Reshaping a minibinder for a bacterial ArsR family regulator

The target is a bacterial transcriptional regulator of the ArsR family: MSESEKQARIFKVLSAETRVRMIELLKHQSLCVNALARSLDITPAAVSQHLRVLRDADIVVADKKGYFVHYRVNPHTLAWWSEMTMNLFETKE

The starting design is a helical minibinder of 86 residues: SSEEAIERARRLLERAINGEDEDEVVNEIFDLLLEAAKNGNKELFKALMDILLEGAKKHPQVRDMVKEIILELKEFLGEEYNELMQ

A model of the two together, with the target as the first chain:
Amino acid sequence: MSESEKQARIFKVLSAETRVRMIELLKHQSLCVNALARSLDITPAAVSQHLRVLRDADIVVADKKGYFVHYRVNPHTLAWWSEMTMNLFETKE
Amino acid sequence: SSEEAIERARRLLERAINGEDEDEVVNEIFDLLLEAAKNGNKELFKALMDILLEGAKKHPQVRDMVKEIILELKEFLGEEYNELMQ
């Protein structure tokens, strides 16, 4: 997969404002579906649909603690996305 | 309504007491509590909490479930939890 294809896949995930807001929240704390839904003022079903996209992209991971599933940012993926996307915006080429 | 939320919480707790769909019950009860908190409805929030606490007192099989709901509420709501319980 070319660098531009990888970059395009990242931007496709980030094309929804809701998913960007979810990543921002999850960078700071681990949250369950209902807590995310309240923070974003959307339904838990909508959160679950967005979480599926984020999980498929490996930018969030799930951790079950007893009766609750908590979601957090995958820090390795976050760092890789940062590096991959910055290359596109550099002017020194 | 408040009465509808209370009746639903009681039915959900009965399902958990009977060992039915605990993960689903936990999420639905938690959602009822978060909705009451969002609306600033202290009476409803406390009524729902009383249902859970009485259930845990009477039915050891739901004690861990109720404890985890309370811990999750305290973590998410922070100081707002104490204000609602006043």

The site on the target has two neighboring parts. One runs from a loop (Q29 to C32) through a helix carrying N34, A35 and R38, and on to D41. The other presents the strand residues K64, F68 and H70 along with the loop residues G66 and Y67. The binder meets this surface mainly with its second and fourth helices.

All structures and outcomes here are computational predictions, not measurements. Each step makes one change to the parent sequence, the best binder so far, and is compared with it.

The first step is F30I in helix 2, where the phenylalanine rests against the target's C32, N34 and F68. The F30I variant is predicted to bind less strongly. It has no reliable modelled position on the target, perhaps because a short, branched isoleucine cannot span both parts of the site as the ring does.

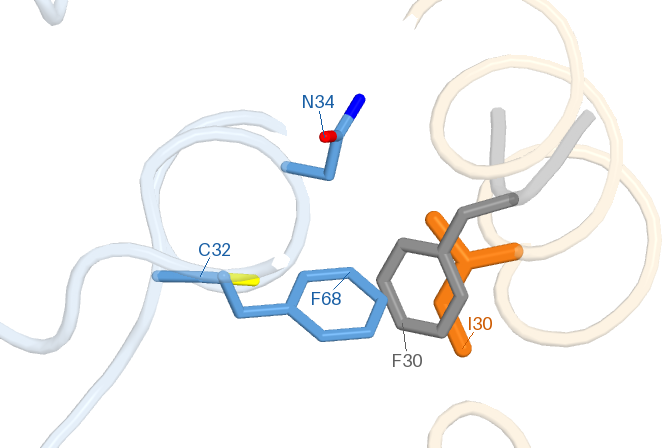
F30I beside target C32, N34 and F68, with the old side chain in gray, the new one in orange and target residues in blue. Dashes in these pictures mark polar contacts in a single prediction; some don't hold up in repeat predictions, and the text doesn't count them.

E72R reverses a charge in helix 4, where the glutamate lies against target F68 and H70 and hydrogen bonds to the histidine. Predicted affinity goes down sharply. The placement of the binder becomes uncertain, plausibly because arginine is longer and cannot accept a hydrogen bond as a carboxylate can.

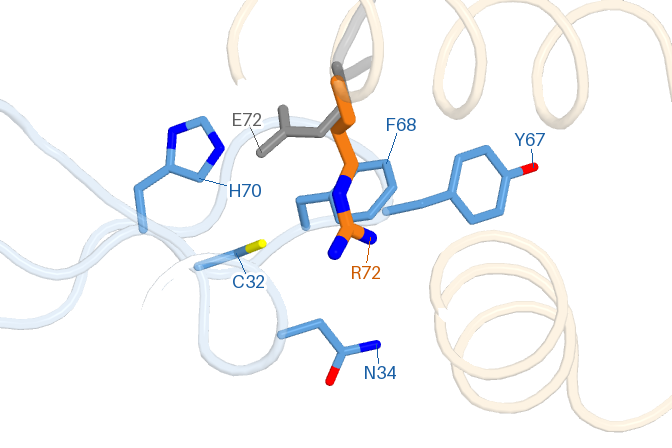
E72R laid onto the parent's pose, with target C32, N34, Y67, F68 and H70.

One turn along helix 4, E75Y replaces a glutamate that has no lasting contact with the target. Put simply, E75Y is predicted to make this binder stick more tightly. The tyrosine sits against target Q29 and H70 and hydrogen bonds to S30, including its backbone. A broad ring with a polar tip seems well suited to this polar patch. E75Y joins the parent sequence.

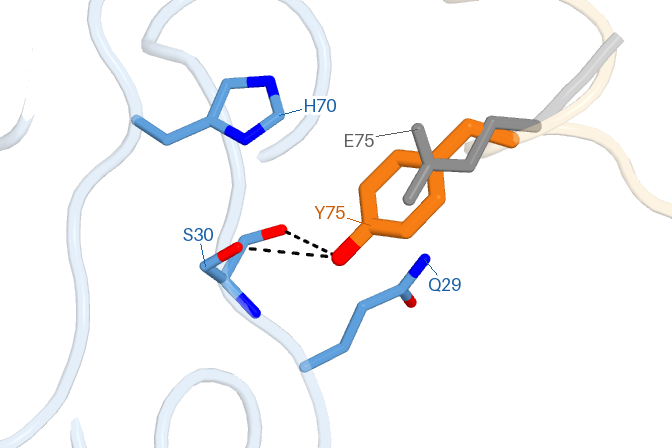
E75Y with target Q29, S30 and H70.

E72I puts a hydrophobic side chain in place of the glutamate that contacts target F68 and H70. The predicted hold on the target is far looser. No dependable complex emerges, which suggests that nonpolar surface cannot make up for the hydrogen bond to the histidine.

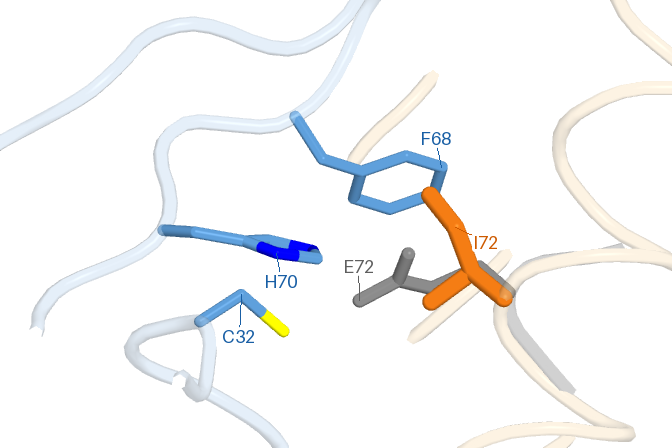
E72I overlaid on the parent's pose, with target C32, F68 and H70.

E68Y changes another helix 4 glutamate, which lies along target G66 and Y67 and hydrogen bonds to the backbone of Y67. This variant is expected to bind much less strongly. Its binding mode is unresolved, but a rigid ring may fit poorly where a flexible side chain reached the loop backbone.

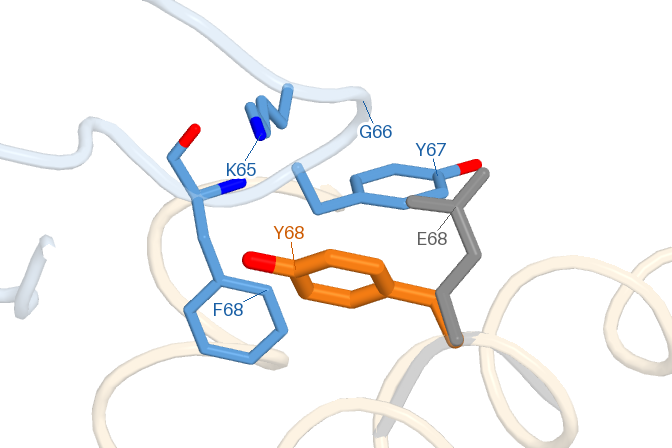
E68Y superimposed on the parent's pose, with target K65, G66, Y67 and F68.

In helix 2, L34W enlarges a leucine that touches N34 and R38 on the target's helix. Predicted affinity drops steeply. The binder can no longer be placed with confidence, and the tryptophan may simply be too bulky for the space between the helices.

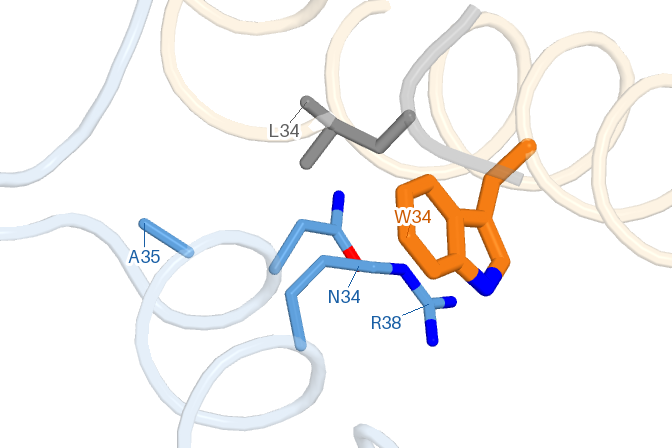
L34W with target N34, A35 and R38.

I69V removes a single carbon from a helix 4 isoleucine that only grazes target F68 in the parent. The change is expected to make the binder stick far less tightly, and it leaves no clear bound arrangement. So light a contact does not explain so large an effect.

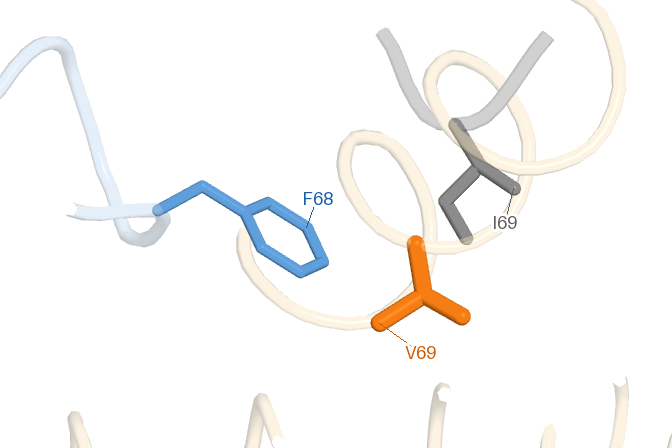
I69V next to target F68.

L34G strips away the binder's leucine side chain that meets target N34 and R38. The computed effect is a much looser hold, with no trustworthy placement. Glycine offers little to pack with and tends to destabilize helices. Taken with the tryptophan result, this suggests that the position suits a medium-sized side chain.

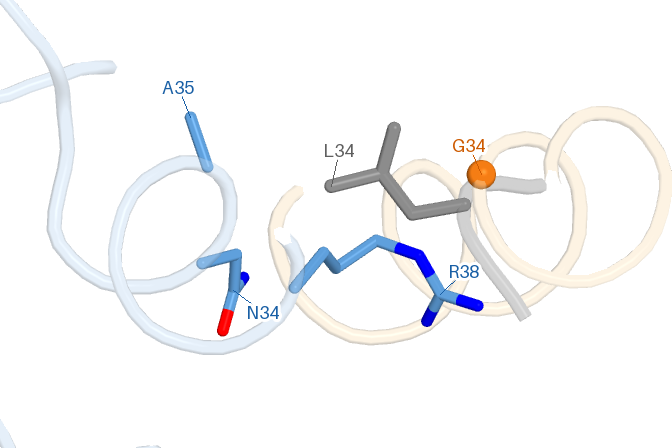
L34G with target N34, A35 and R38.

Y75H puts a smaller ring in place of the tyrosine that contacts target Q29 and H70 and hydrogen bonds to S30. The Y75H variant is predicted to bind less strongly. Histidine keeps the bond to the S30 backbone but loses the tyrosine's other contacts, the likely source of the decline. Elsewhere, binder E22 gains a hydrogen bond to target Y67, while binder L34 loses touch with target N34.

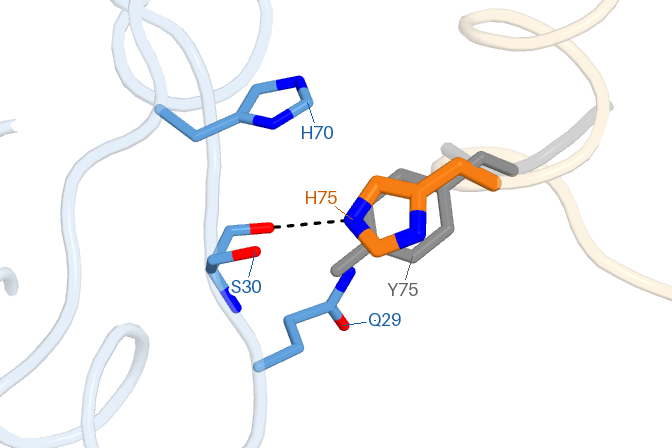
Y75H with target Q29, S30 and H70.

F76E introduces a charge in helix 4, where the phenylalanine covers target L31, A35 and R38. Predicted affinity falls a long way. The modelled complex is unreliable, but burying a carboxylate against leucine and alanine would presumably cost more than any attraction to the arginine repays.

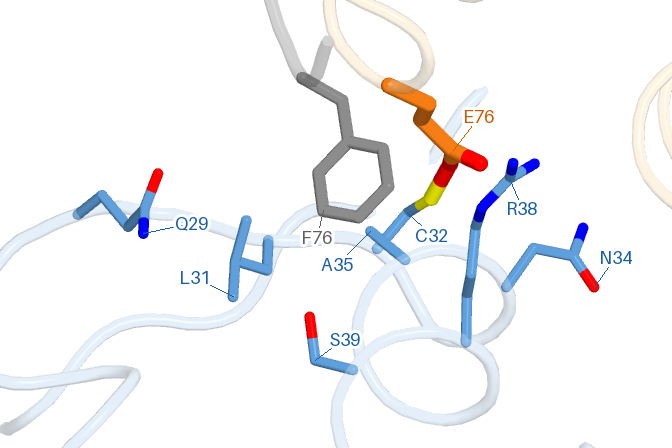
F76E among target residues including L31, A35 and R38.

E72D keeps the charge but shortens the binder side chain that reaches target F68 and hydrogen bonds to H70. In the prediction, the binder sticks much less tightly and has no well-defined seat on the target. Negative charge alone is apparently not enough, and the carboxylate may need the full reach of glutamate.

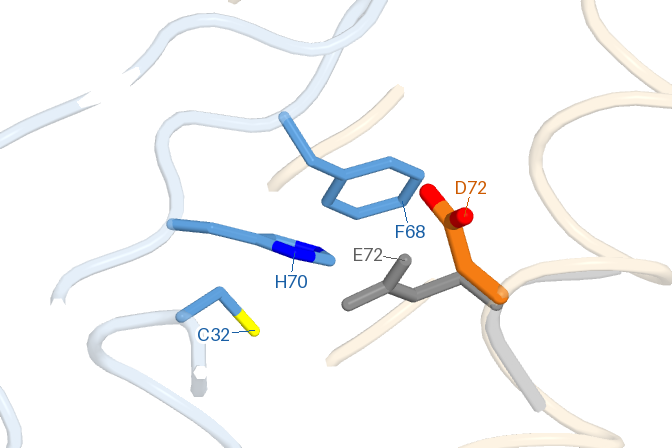
E72D laid onto the parent's pose, with target C32, F68 and H70.

Y75L trades the tyrosine facing target Q29, S30 and H70 for a nonpolar side chain without a ring. The predicted hold is looser. Leucine makes no persistent contact with the target. Binder N27 picks up a hydrogen bond to target N34 and binder I69 settles against target F68, but these seem not to replace what the tyrosine supplied.

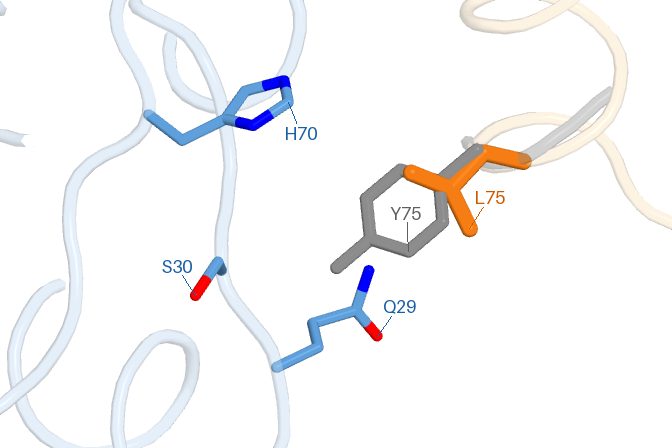
Y75L with target Q29, S30 and H70.

V26A trims a helix 2 valine that leans on target Y67 and F68. The V26A variant is predicted to bind much more strongly. Alanine keeps only the Y67 contact, but its neighbors do more. Binder D23 now lies against target Y67, and binder N27 hydrogen bonds to that residue's backbone and touches target F68, although binder L34 loses its contact with target N34. The smaller side chain may let helix 2 sit closer to the aromatic pair, and alanine also favors a helix more than valine does. The parent sequence now carries V26A and E75Y.

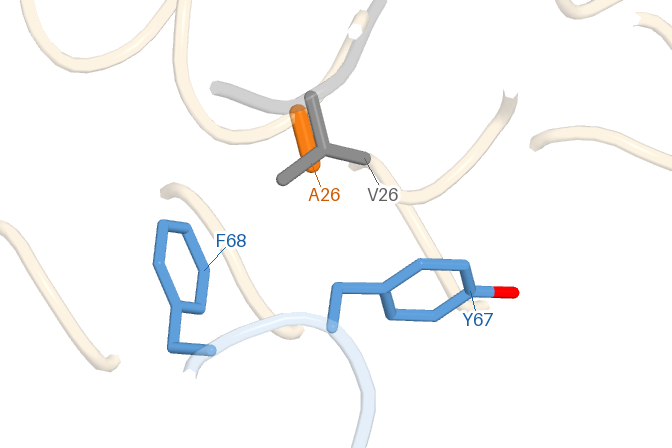
V26A with target Y67 and F68.

D64Y places a ring in helix 4, where the aspartate only brushes target Y67. Predicted affinity goes down substantially. The new tyrosine does pack against Y67, and binder E22 gains a hydrogen bond to the same target residue, while binder E35 loses contact with target R38. These shifts do not account for the size of the drop.

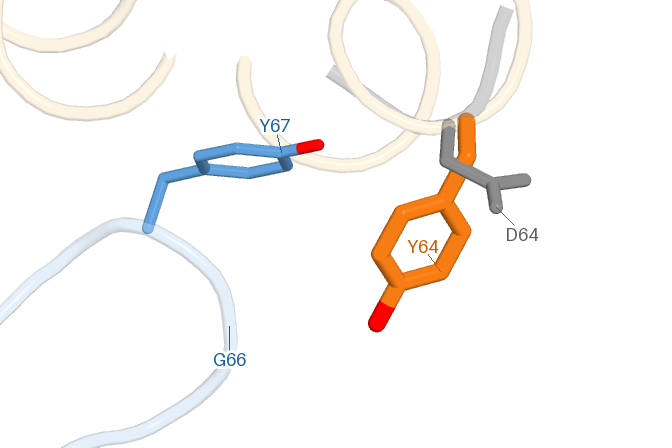
D64Y with target G66 and Y67.

Y75M substitutes a flexible chain for the tyrosine, which in this parent touches target Q29 and H70 and hydrogen bonds to the S30 backbone. Put simply, the binder is predicted to stick less tightly. Methionine only skims target S30 and H70, though binder A26 gains a contact with target F68. Like histidine and leucine, it seems unable to supply the packing and hydrogen bonding together.

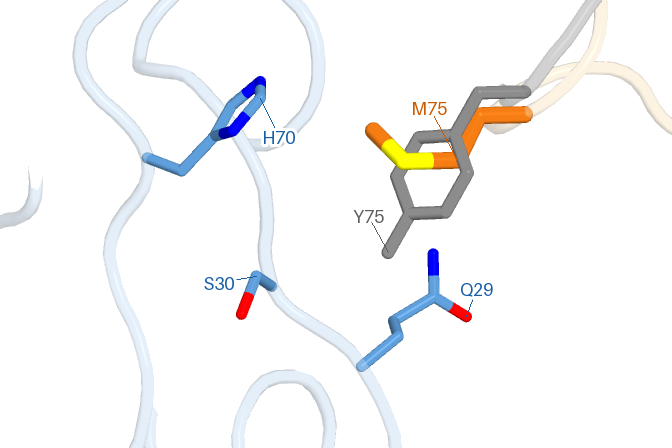
Y75M with target Q29, S30 and H70.

E72K puts an amine where the binder's glutamate meets target F68 and H70. The computed hold is far looser, and no convincing bound structure appears. As with arginine, the likely trouble is a positive hydrogen bond donor standing in for a negative acceptor.

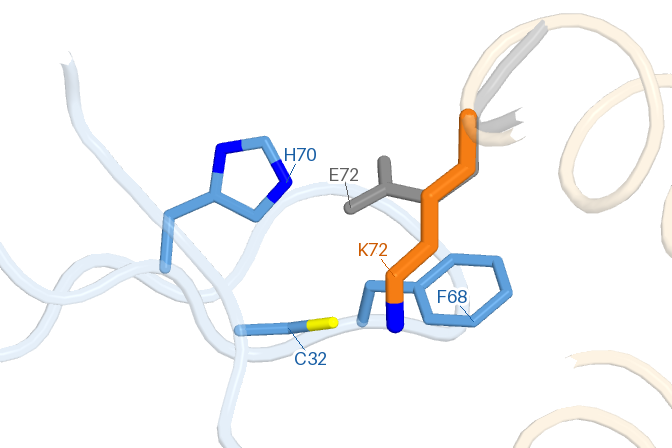
E72K overlaid on the parent's pose, with target C32, F68 and H70.

E72H replaces the same glutamate, with its hydrogen bond to target H70, by a polar ring. This variant is expected to bind much less strongly, and where it would sit is unclear. Histidine can form hydrogen bonds, but presumably lacks the reach, shape or charge that suits this spot.

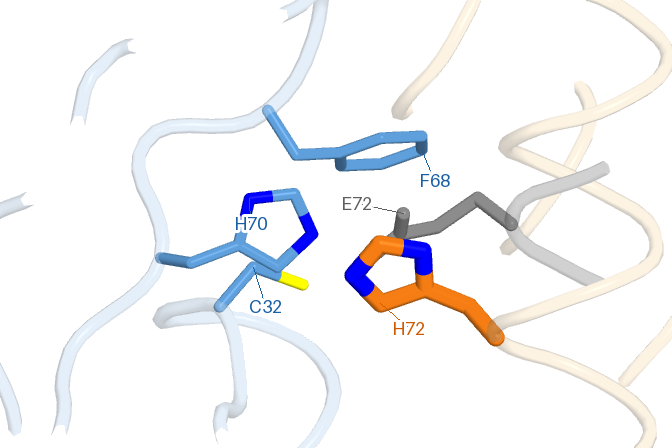
E72H with target C32, F68 and H70.

K38R exchanges one positive residue for another in helix 2, where the lysine forms a salt bridge with target D41. Predicted affinity stays about the same. The binder's new arginine loses the bridge and only lightly touches the target's own R38, so that ion pair may contribute little. The parent sequence keeps its lysine.

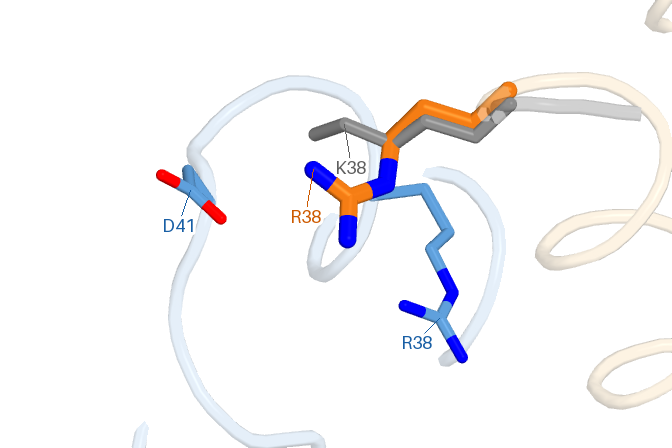
Binder change K38R with target R38 and D41.

D31G removes a helix 2 aspartate that rests on target N34 and forms a salt bridge with target R38. D31G is predicted to make the binder stick more tightly. Glycine itself hardly reaches N34, but the surrounding contacts rearrange. Binder L34 shifts from target R38 to target N34, and target R38 parts from binder E35 while gaining contacts with binder K38 and F76. Releasing the arginine from its salt bridge may let this region pack more favorably. D31G is carried forward.

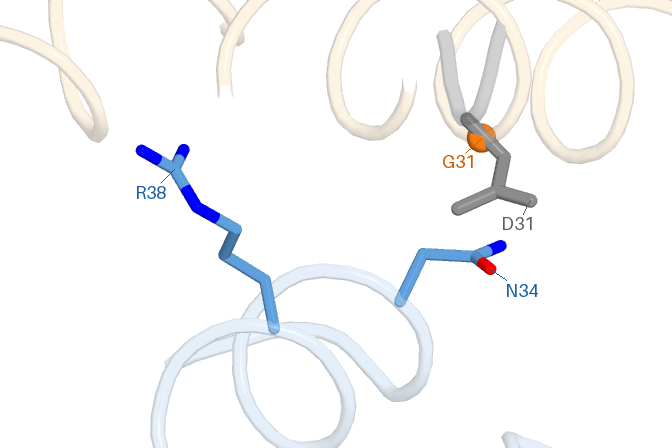
D31G with target N34 and R38.

The best design overall combines V26A, D31G and E75Y. It has a confidently modelled interface and is predicted to bind far more strongly than the starting design.

Its sequence is: SSEEAIERARRLLERAINGEDEDEVANEIFGLLLEAAKNGNKELFKALMDILLEGAKKHPQVRDMVKEIILELKYFLGEEYNELMQ

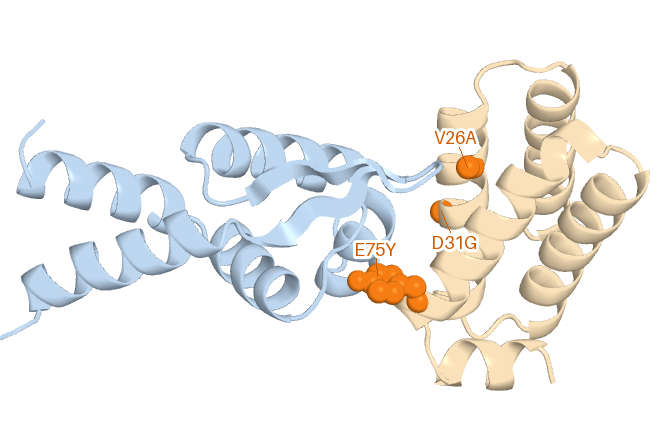
The whole final complex, with the target in pale blue, the binder in pale orange and the side chains that differ from the start as orange spheres.

The predictions favor a binder that fits closely around the target's Y67 and F68 while also reaching H70, the Q29 to C32 loop and the helix beyond it. On binder helix 4, that means glutamate at 72 to hydrogen bond with target H70, tyrosine at 75 to pack and hydrogen bond along target Q29 and S30, and phenylalanine at 76 over target L31 and A35. Glutamate at 68 and isoleucine at 69 are also preferred, though each is compared with only one alternative. On helix 2, the predictions favor an aromatic ring at 30, a medium-sized hydrophobic residue at 34, and small residues at 26 and 31, which appear to give their neighbors room to engage.

The changes to avoid are those that alter the length or charge of binder E72, put a negative charge at 76, place tyrosine at 64 or 68, or make position 34 very large or very small. The salt bridges from binder positions 31 and 38 look dispensable, so in these predictions a close fit seems to matter more than either ion pair.